The target is malonate decarboxylase acyl carrier protein.

Target sequence: MEILNFEFPSSKVKARRAHVGVVGSGDLEILMEPSVDGETRVTIQTSVTGFVDTWKAVIERFLQQHPEAANIEIHDFGATPGTVALRLQQAVEVSKS

Starting antibody Fv, with VH and VL each numbered sequentially: VH: QVQLVQSGAEVKKPGSSVKVSCKASGGTFDLYSIHWVRQAPGQGLEWIGRIALLLTKTNYNQKFKGRATITADKSTSTAYMELSSLRSEDTAVYYCARRANDTGNLLHYWGQGTLVTVSS VL: QIQLTQSPSSLSASVGDRVTITCSASSSIDDVYWYQQKPGKAPKAWIYDTNKLASGVPSRFSGSGSGTDYTLTISSLQPEDFATYYCQQYYNGLITFGGGTKVEIK

Predicted structure:
């Protein structure tokens, strides 16, 4: 297990808590909550070690497209970068009412 | 273990600029923000600004906008704070700091401080 | 921009005294952070998320508050508690420090 933490100053917005994905091989679970202090924080717990640069690239791309402040917890079970991006986008859609 | 090591003390003349460095080790440099805080002799702590290395975003205390520039070099894990148009009241110890993973926005790791003295 | 006002600016107290330091915000904030600083040294992380002690902080320290009013309390002052204490807030990428409270032991 590897744990990664990212932080990024964002804009506070109204949003709902979102919970997407599944605990299963080749997938991931995402918990996304609005941030109370305007800072985006991403915590990643992954079963696959050694992909820090890949996670960084996926998170950077996501934040460029979705700069709203959120606390994001990711529990990864070997998802591909495309699956991660898809689940992050799904979490954003669920977080909007 | 996270360690922040700053450049050495500097003596500057009014009107000049100073650039203080902060080298990080013992962690992943570009996952976190580096904050800059100063303290004039006998005075309180004053936040200058931060750089969030993910997407290279900066935030500044309004007091220092136009004079302070915070940058980073990810290849050397080093952040920089440059202060221009120095005045005697800019004489202070300048610190870099960053948070730990699990204590919210608490600045847990501090550099040793860099004394900048501005005198004629 | 949110301003923090600490009170008192300084105090003198005896070993064993209960000491309370206040931090007041210009508008409502969610949490306050506290630092201890001794002369010639960098600040030390002391209390986070209003009421949680940083690692190694003695249990005689406590934090409380909500909204605009926050406190740091030392239940039984010890000689090693001589220091200046700063409150801090964080909002939308910006940090504000309080002016500090110097605690002197008599």
């Amino acid at each position: 297990m590897e744990i990664l933490n990212f932080e990024f100053p964002s804009s506070k917005v109204k949003a709902r808590r979102a919970h997407v994905g599944v605990v299963g091989s080749g997938d991931l679970e995402i918990l996304m909550e609005p941030s109370v202090d305007g800072e985006t924080r991403v915590t990643i717990q992954t079963s696959v070690t050694g992909f820090v640069d890949t996670w960084k690239a996926v998170i950077e791309r996501f934040l460029q497209q979705h700069p709203e402040a959120a606390n994001i917890e990711i529990h990864d079970f070997g998802a591909t970068p495309g699956t991660v991006a898809l689940r992050l986008q799904q979490a954003v859609e669920v977080s909007k009412s | 273990q996270v360690q922040l090591v700053q450049s050495g003390a500097e003596v500057k003349k009014p009107g000049s600029s100073v650039k203080v460095s902060c080298k990080a080790s013992g962690g992943t440099f570009d996952l976190y923000s580096i904050h800059w805080v100063r303290q004039a002799p006998g005075q309180g702590l004053e936040w200058i600004g931060r750089i969030a290395l993910l997407l290279t975003k900066t935030n500044y205390n309004q007091k220092f906008k136009g004079r302070a520039t915070i940058t980073a070099d990810k290849s050397t894990s080093t952040a920089y704070m440059e202060l221009s148009s120095l005045r005697s009241e800019d004489t202070a110890v300048y610190y870099c700091a960053r948070r730990a993973n699990d204590t919210g926005n608490l600045l847990h790791y501090w550099g040793q401080g860099t004394l900048v003295t501005v005198s004629s | 921009q949110i301003q923090l006002t600490q009170s008192p600016s300084s105090l003198s107290a005896s070993v064993g005294d209960r000491v309370t330091i206040t931090c007041s915000a210009s508008s409502s904030i969610d949490d306050v952070y506290w630092y201890q600083q001794k002369p010639g040294k960098a600040p030390k992380a002391w209390i986070y998320d209003t009421n949680k002690l940083a690692s190694g902080v003695p249990s005689r320290f406590s934090g409380s508050g909500s909204g605009t009013d926050y406190t740091l309390t030392i239940s039984s002052l010890q000689p090693e508690d001589f220091a200046t204490y700063y409150c801090q807030q964080y909002y939308n990428g910006l940090i504000t420090f309080g002016g500090g409270t110097k605690v002197e032991i008599k």

All structures and binding outcomes described here are computed, not measured.

## Trial 1: VH 57, 59; VL 92

VH changes K to W at position 57 and N to T at 59; VL changes N to K at 92. K57 packs against target F8 and P9, N59 meets P9, and N92 shares a backbone hydrogen bond with target D37. The variant is a far poorer predicted binder than the start, with no reliable pose to explain why.

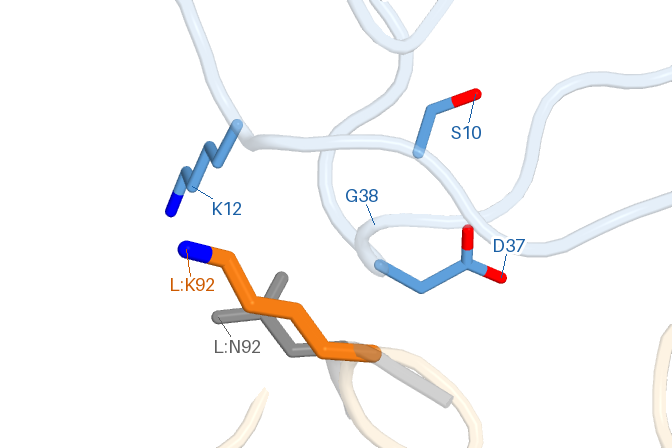
VL N (gray) to K (orange) at position 92, with target S10, K12, D37 and G38 in blue. Each close-up shows one of several predicted models, with close polar atoms joined by dashes; the description keeps to bonds found in a majority of the models.

## Trial 2: VH 33, 50

VH changes S to G at position 33, which hydrogen-bonds to target E7, and R to H at 50, which touches target P9 and salt-bridges E39. This yields a far poorer predicted binder with an uncertain pose. Losing either polar contact could be responsible.

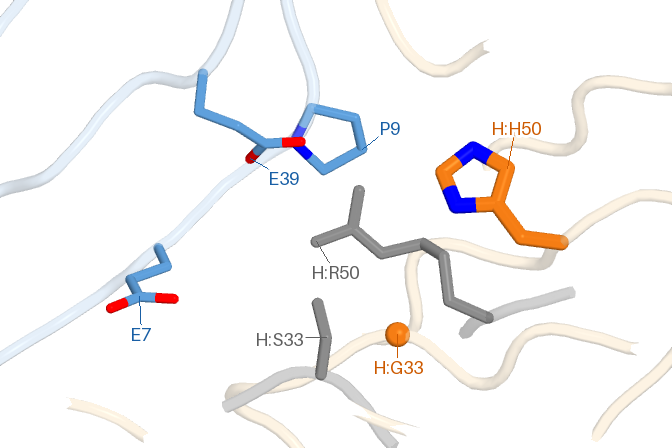
VH R to H at position 50 and S to G at 33, beside target E7, P9 and E39.

## Trial 3: VH 105

VH N to S at position 105 shortens a side chain that hydrogen-bonds to target D37 and R41. The variant is a better predicted binder and becomes the incumbent, the best design so far. Both bonds survive, while target K12 gains a salt bridge with VL D30 and a bond from VL N92 to its backbone. Serine may let the neighboring loops settle closer.

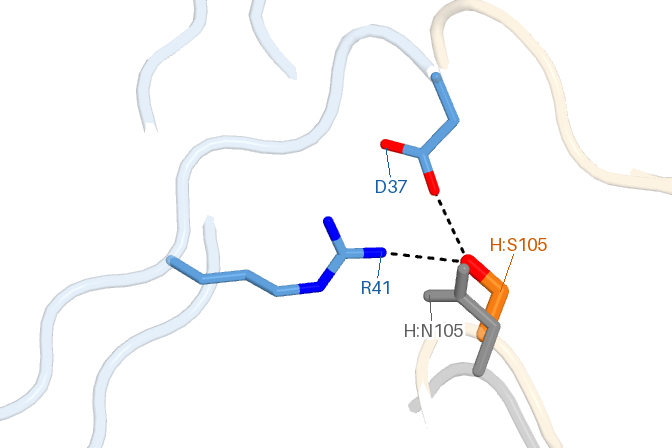
VH N to S at position 105, beside target D37 and R41.

## Trial 4: VH 55, 57; VL 93

VH changes L to K at position 55 and K to I at 57; VL changes G to W at 93. L55 lies against target F8, E60, L63 and Q64, K57 bonds to target P9's backbone, and G93 grazes P9. A far poorer predicted binder results, without a dependable pose. Charge beside hydrophobic F8 and L63 is one plausible cost.

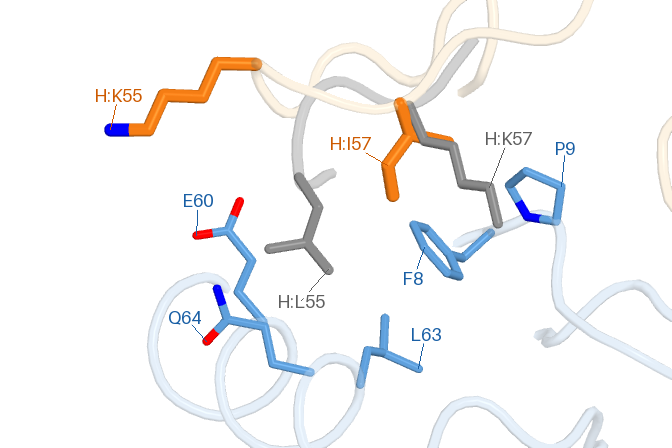
VH L to K at position 55 and K to I at 57, overlaid on the incumbent's pose near target F8, P9 and L63.

## Trial 5: VH 30; VL 30, 90

VH D to E at position 30 accompanies VL D to Y at 30 and Y to N at 90. VH D30 salt-bridges target K56, VL D30 salt-bridges target K12, and VL Y90 contacts target D37 and E39. The combination is a poorer predicted binder. VH E30 keeps its bridge but approaches acidic target D53, VL Y30 only packs, and VL N90 still bonds to E39. Less favorable charge pairing may explain the decline.

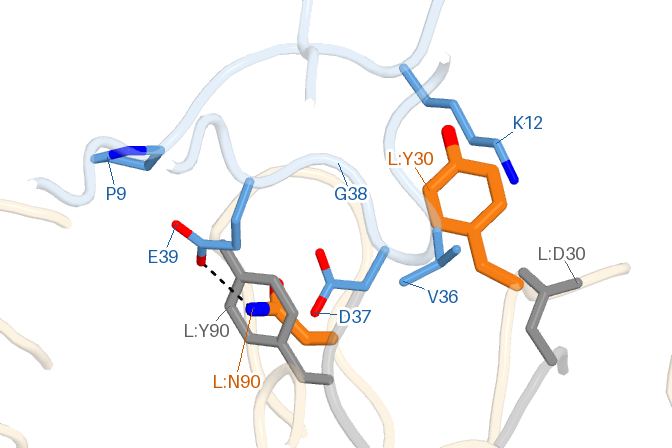
VL D to Y at position 30 and Y to N at 90, near target K12, V36, D37 and E39.

## Trial 6: VH 32, 57

VH changes Y to R at position 32, which rests against target E7, and K to L at 57, which contacts target F8 and P9. This is a far poorer predicted binder and cannot be placed confidently. Leucine, like tryptophan and isoleucine earlier, lacks the amino group that may anchor position 57 to P9's backbone.

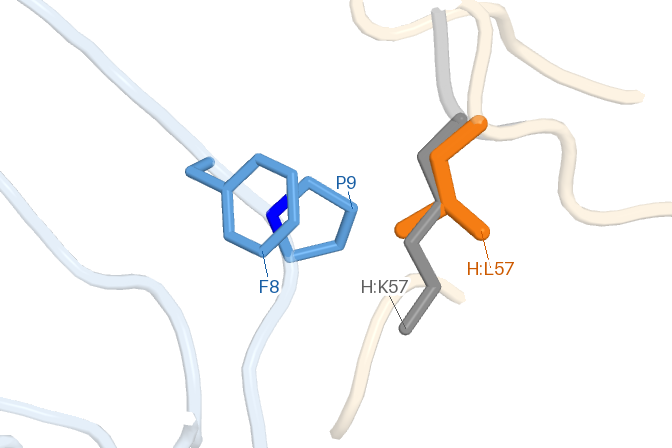
VH K to L at position 57, overlaid on the incumbent's pose beside target F8 and P9.

## Trial 7: VH 55, 105

VH changes L to I at position 55, against target F8 and the nearby helix, and S to R at 105, bonded to target D37 and R41. Together they make a far poorer predicted binder, with no trustworthy pose. Isoleucine's branching may fit badly, or arginine may crowd and repel R41.

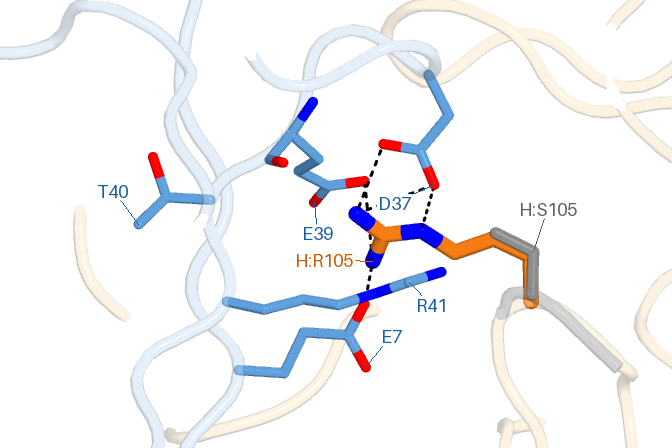
VH S to R at position 105, near target D37, E39 and R41.

## Trial 8: VH 32, 33

VH Y to H at position 32 and S to G at 33 replace two residues contacting target E7. The variant is a comparable predicted binder, so the incumbent stays. H32 only brushes the target, but G33 retains the backbone bond to E7. The serine hydroxyl seems dispensable here, which points to VH R50 as the costly loss in trial 2.

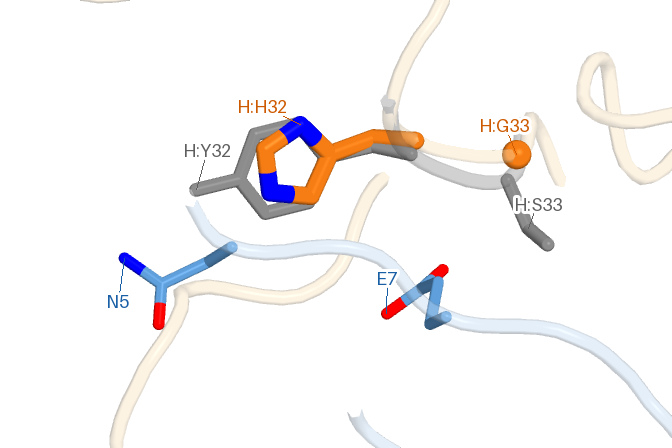
VH Y to H at position 32 and S to G at 33, beside target N5 and E7.

## Trial 9: VL 30, 90

VL changes D to N at position 30, which salt-bridges target K12, and Y to N at 90, which contacts target D37 and E39. The pair gives a poorer predicted binder. N30 bonds to target V36's backbone and N90 to E39, apparently too little to offset the lost bridge and other contacts.

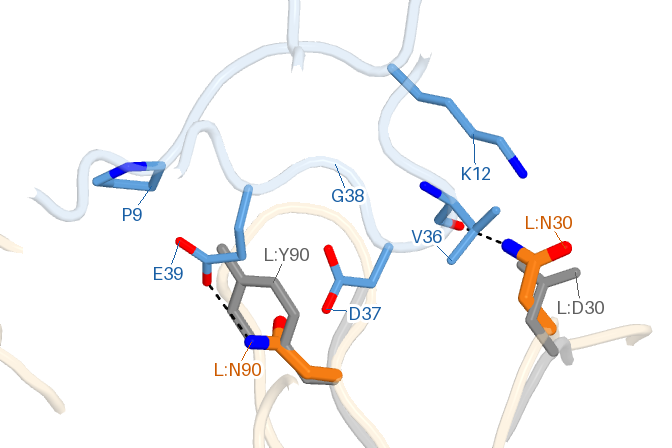
VL Y to N at position 90 and D to N at 30, near target K12, V36 and E39.

## Trial 10: VH 50

VH R to K at position 50 replaces the arginine contacting target P9 and E39. Although charge is conserved, the variant is a far poorer predicted binder with no reliable pose. Arginine's reach and flat, multiply bonding tip probably matter.

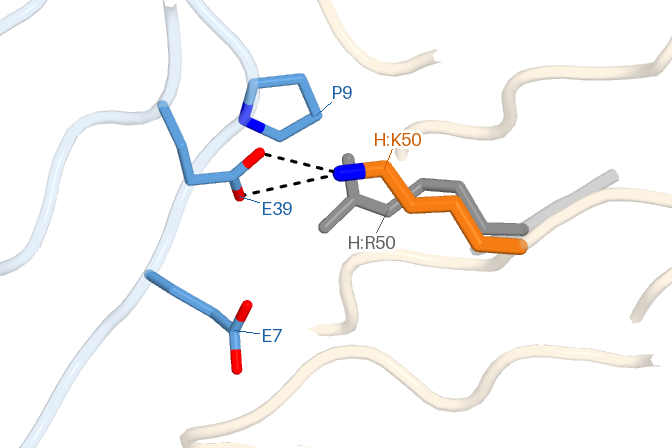
VH R to K at position 50, beside target E7, P9 and E39.

## Trial 11: VL 31, 90

VL changes D to V at position 31, which has no stable target contact, and Y to N at 90, against target D37 and E39. As a better predicted binder, this becomes the incumbent. V31 packs against target V36, N90 holds E39, and VL Y33 gains a bond to D37. Exchanging an acid for a hydrophobic contact on this acidic loop plausibly helps, though neither mutation is tested alone.

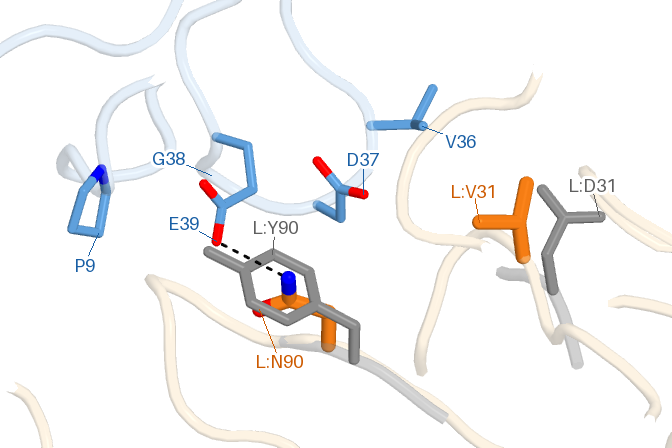
VL Y to N at position 90 and D to V at 31, near target V36, D37 and E39.

## Trial 12: VH 50; VL 90

VH R to V at position 50 accompanies VL N to H at 90. R50 salt-bridges target E7 and E39, and N90 bonds to E39. The result is a far poorer predicted binder whose pose is unresolved. Given trial 10, losing arginine is the likelier cause.

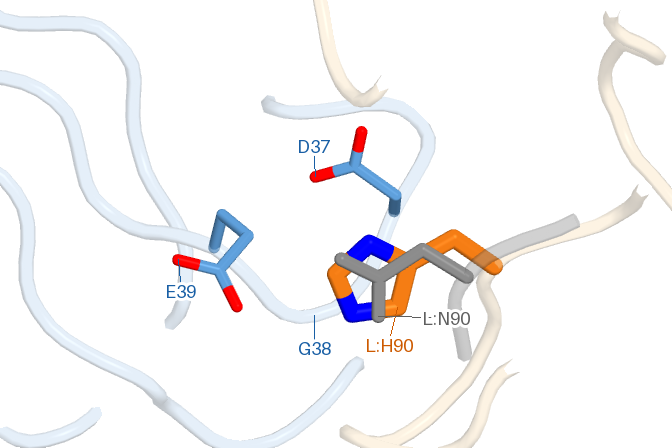
VL N to H at position 90, beside target D37, G38 and E39.

## Trial 13: VH 55; VL 31

VH changes L to H at position 55, touching target F8, E60 and Q64; VL changes V to F at 31, touching target V36. This makes a far poorer predicted binder, lacking a credible pose. Either ring may fit badly where an aliphatic side chain sat.

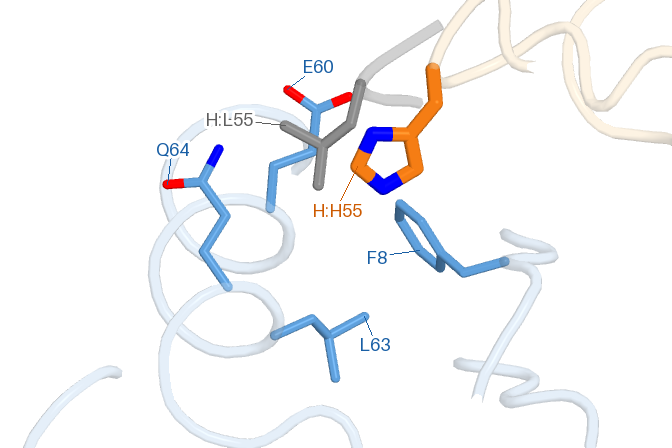
VH L to H at position 55, near target F8, E60, L63 and Q64.

## Trial 14: VH 30, 33, 104

VH changes D to Y at position 30, S to R at 33 and G to Y at 104. The originals respectively salt-bridge target K56, bond to E7 and skim R41. A far poorer predicted binder emerges. Added bulk may obstruct binding, but no dependable pose confirms this.

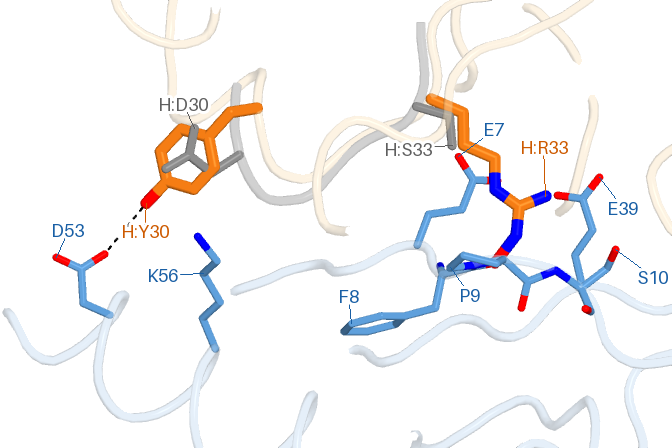
VH S to R at position 33 and D to Y at 30, near target E7, E39 and K56.

## Trial 15: VH 105

VH S to Q at position 105 lengthens the partner of target D37 and R41. This alone gives a far poorer predicted binder. Q105 loses both hydrogen bonds and leans on target E39, while VL N92 loses its backbone bond to D37. Glutamine appears too long.

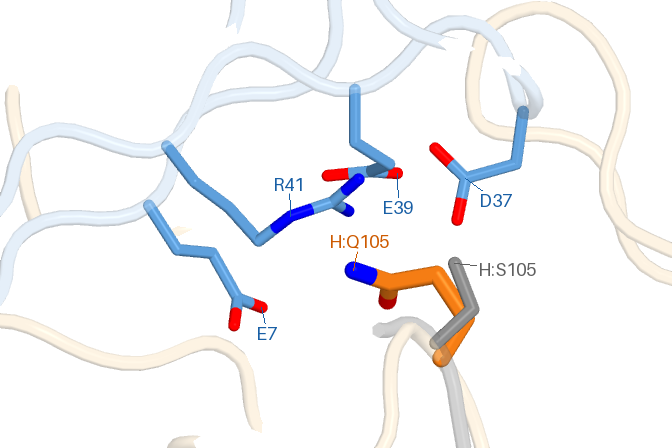
VH S to Q at position 105, beside target D37, E39 and R41.

## Trial 16: VH 28, 32; VL 90

VH changes T to Y at position 28 and Y to H at 32; VL changes N to H at 90. T28 lacks stable contacts, Y32 grazes target N5 and E7, and N90 bonds to target E39. The variant is a better predicted binder and replaces the incumbent. Y28 bonds to target E2 and packs against L4 and V52, H32 bonds to N5's backbone, and H90 retains E39. The wider interface probably helps, although individual contributions are unresolved.

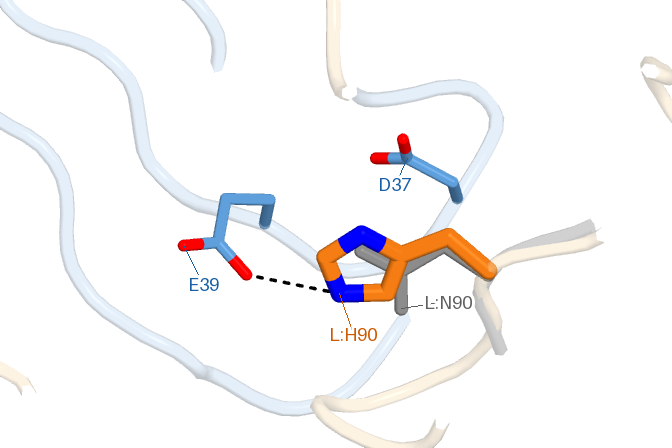
VL N to H at position 90, beside target D37 and E39.

## Trial 17: VH 32, 54; VL 31

VH changes H to V at position 32 and L to G at 54; VL changes V to T at 31. H32 bonds to target N5, L54 covers target F6, E60 and L63, and V31 meets target V36. The outcome is a far poorer predicted binder. T31 keeps its contact, but the N5 bond and leucine packing disappear, and both losses may contribute.

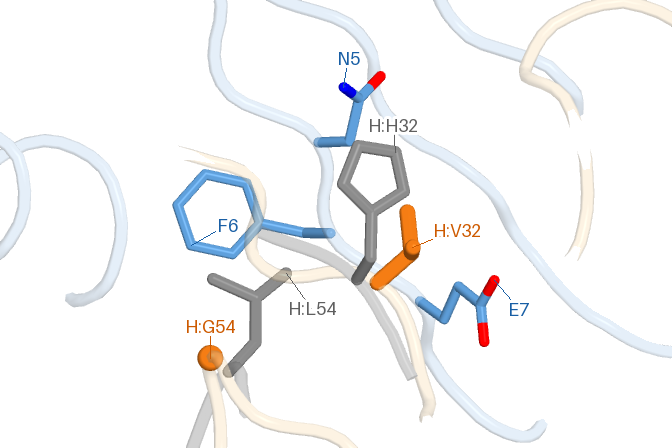
VH L to G at position 54 and H to V at 32, near target N5, F6 and E7, with the incumbent overlaid on the new pose.

## Trial 18: VL 30, 31, 90

VL changes D to Y at position 30, V to Y at 31 and H to N at 90, whose target partners include K12, V36 and E39 respectively. Against the incumbent, this is a poorer predicted binder. Both tyrosines touch V36 and N90 holds E39, but the K12 bridge vanishes and VH S33 releases target E7, which may explain the decline.

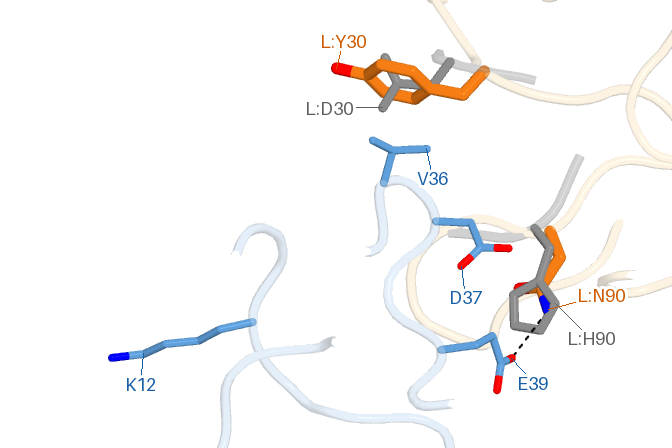
VL H to N at position 90 and D to Y at 30, near target K12, V36 and E39.

## What the predictions favor

The best design comes from trial 16 and is a far better predicted binder than the start. It carries forward VH Y28, H32 and S105, with VL V31 and H90.

Final sequence: VH: QVQLVQSGAEVKKPGSSVKVSCKASGGYFDLHSIHWVRQAPGQGLEWIGRIALLLTKTNYNQKFKGRATITADKSTSTAYMELSSLRSEDTAVYYCARRANDTGSLLHYWGQGTLVTVSS VL: QIQLTQSPSSLSASVGDRVTITCSASSSIDVVYWYQQKPGKAPKAWIYDTNKLASGVPSRFSGSGSGTDYTLTISSLQPEDFATYYCQQHYNGLITFGGGTKVEIK

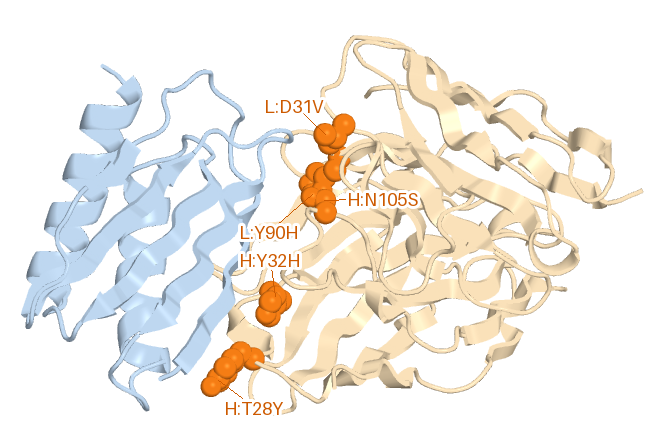
The final complex, with the target pale blue, the binder pale orange and side chains differing from the start as orange spheres.

Single mutations give the firmest guidance. The predictions favor arginine at VH 50, against target P9 and E39, and a small polar serine at VH 105, bonding to target D37 and R41.

Combined mutations suggest keeping leucines at VH 54 and 55 against the target's F6, F8 and helix, lysine at VH 57 beside target P9, and aspartate at position 30 of both chains, facing target lysines. They also favor a small residue at VH 33, valine at VL 31 against target V36, and VH Y28 with H32 along the target's first strand. VL 90 is more permissive, since tyrosine, asparagine and histidine all bond to target E39.

The predictions disfavor replacing VH R50, even with lysine, and lengthening VH 105. Less certainly, they also disfavor disturbing the leucine pair, removing the aspartate salt bridges, or adding bulk at VH 33 or VL 31.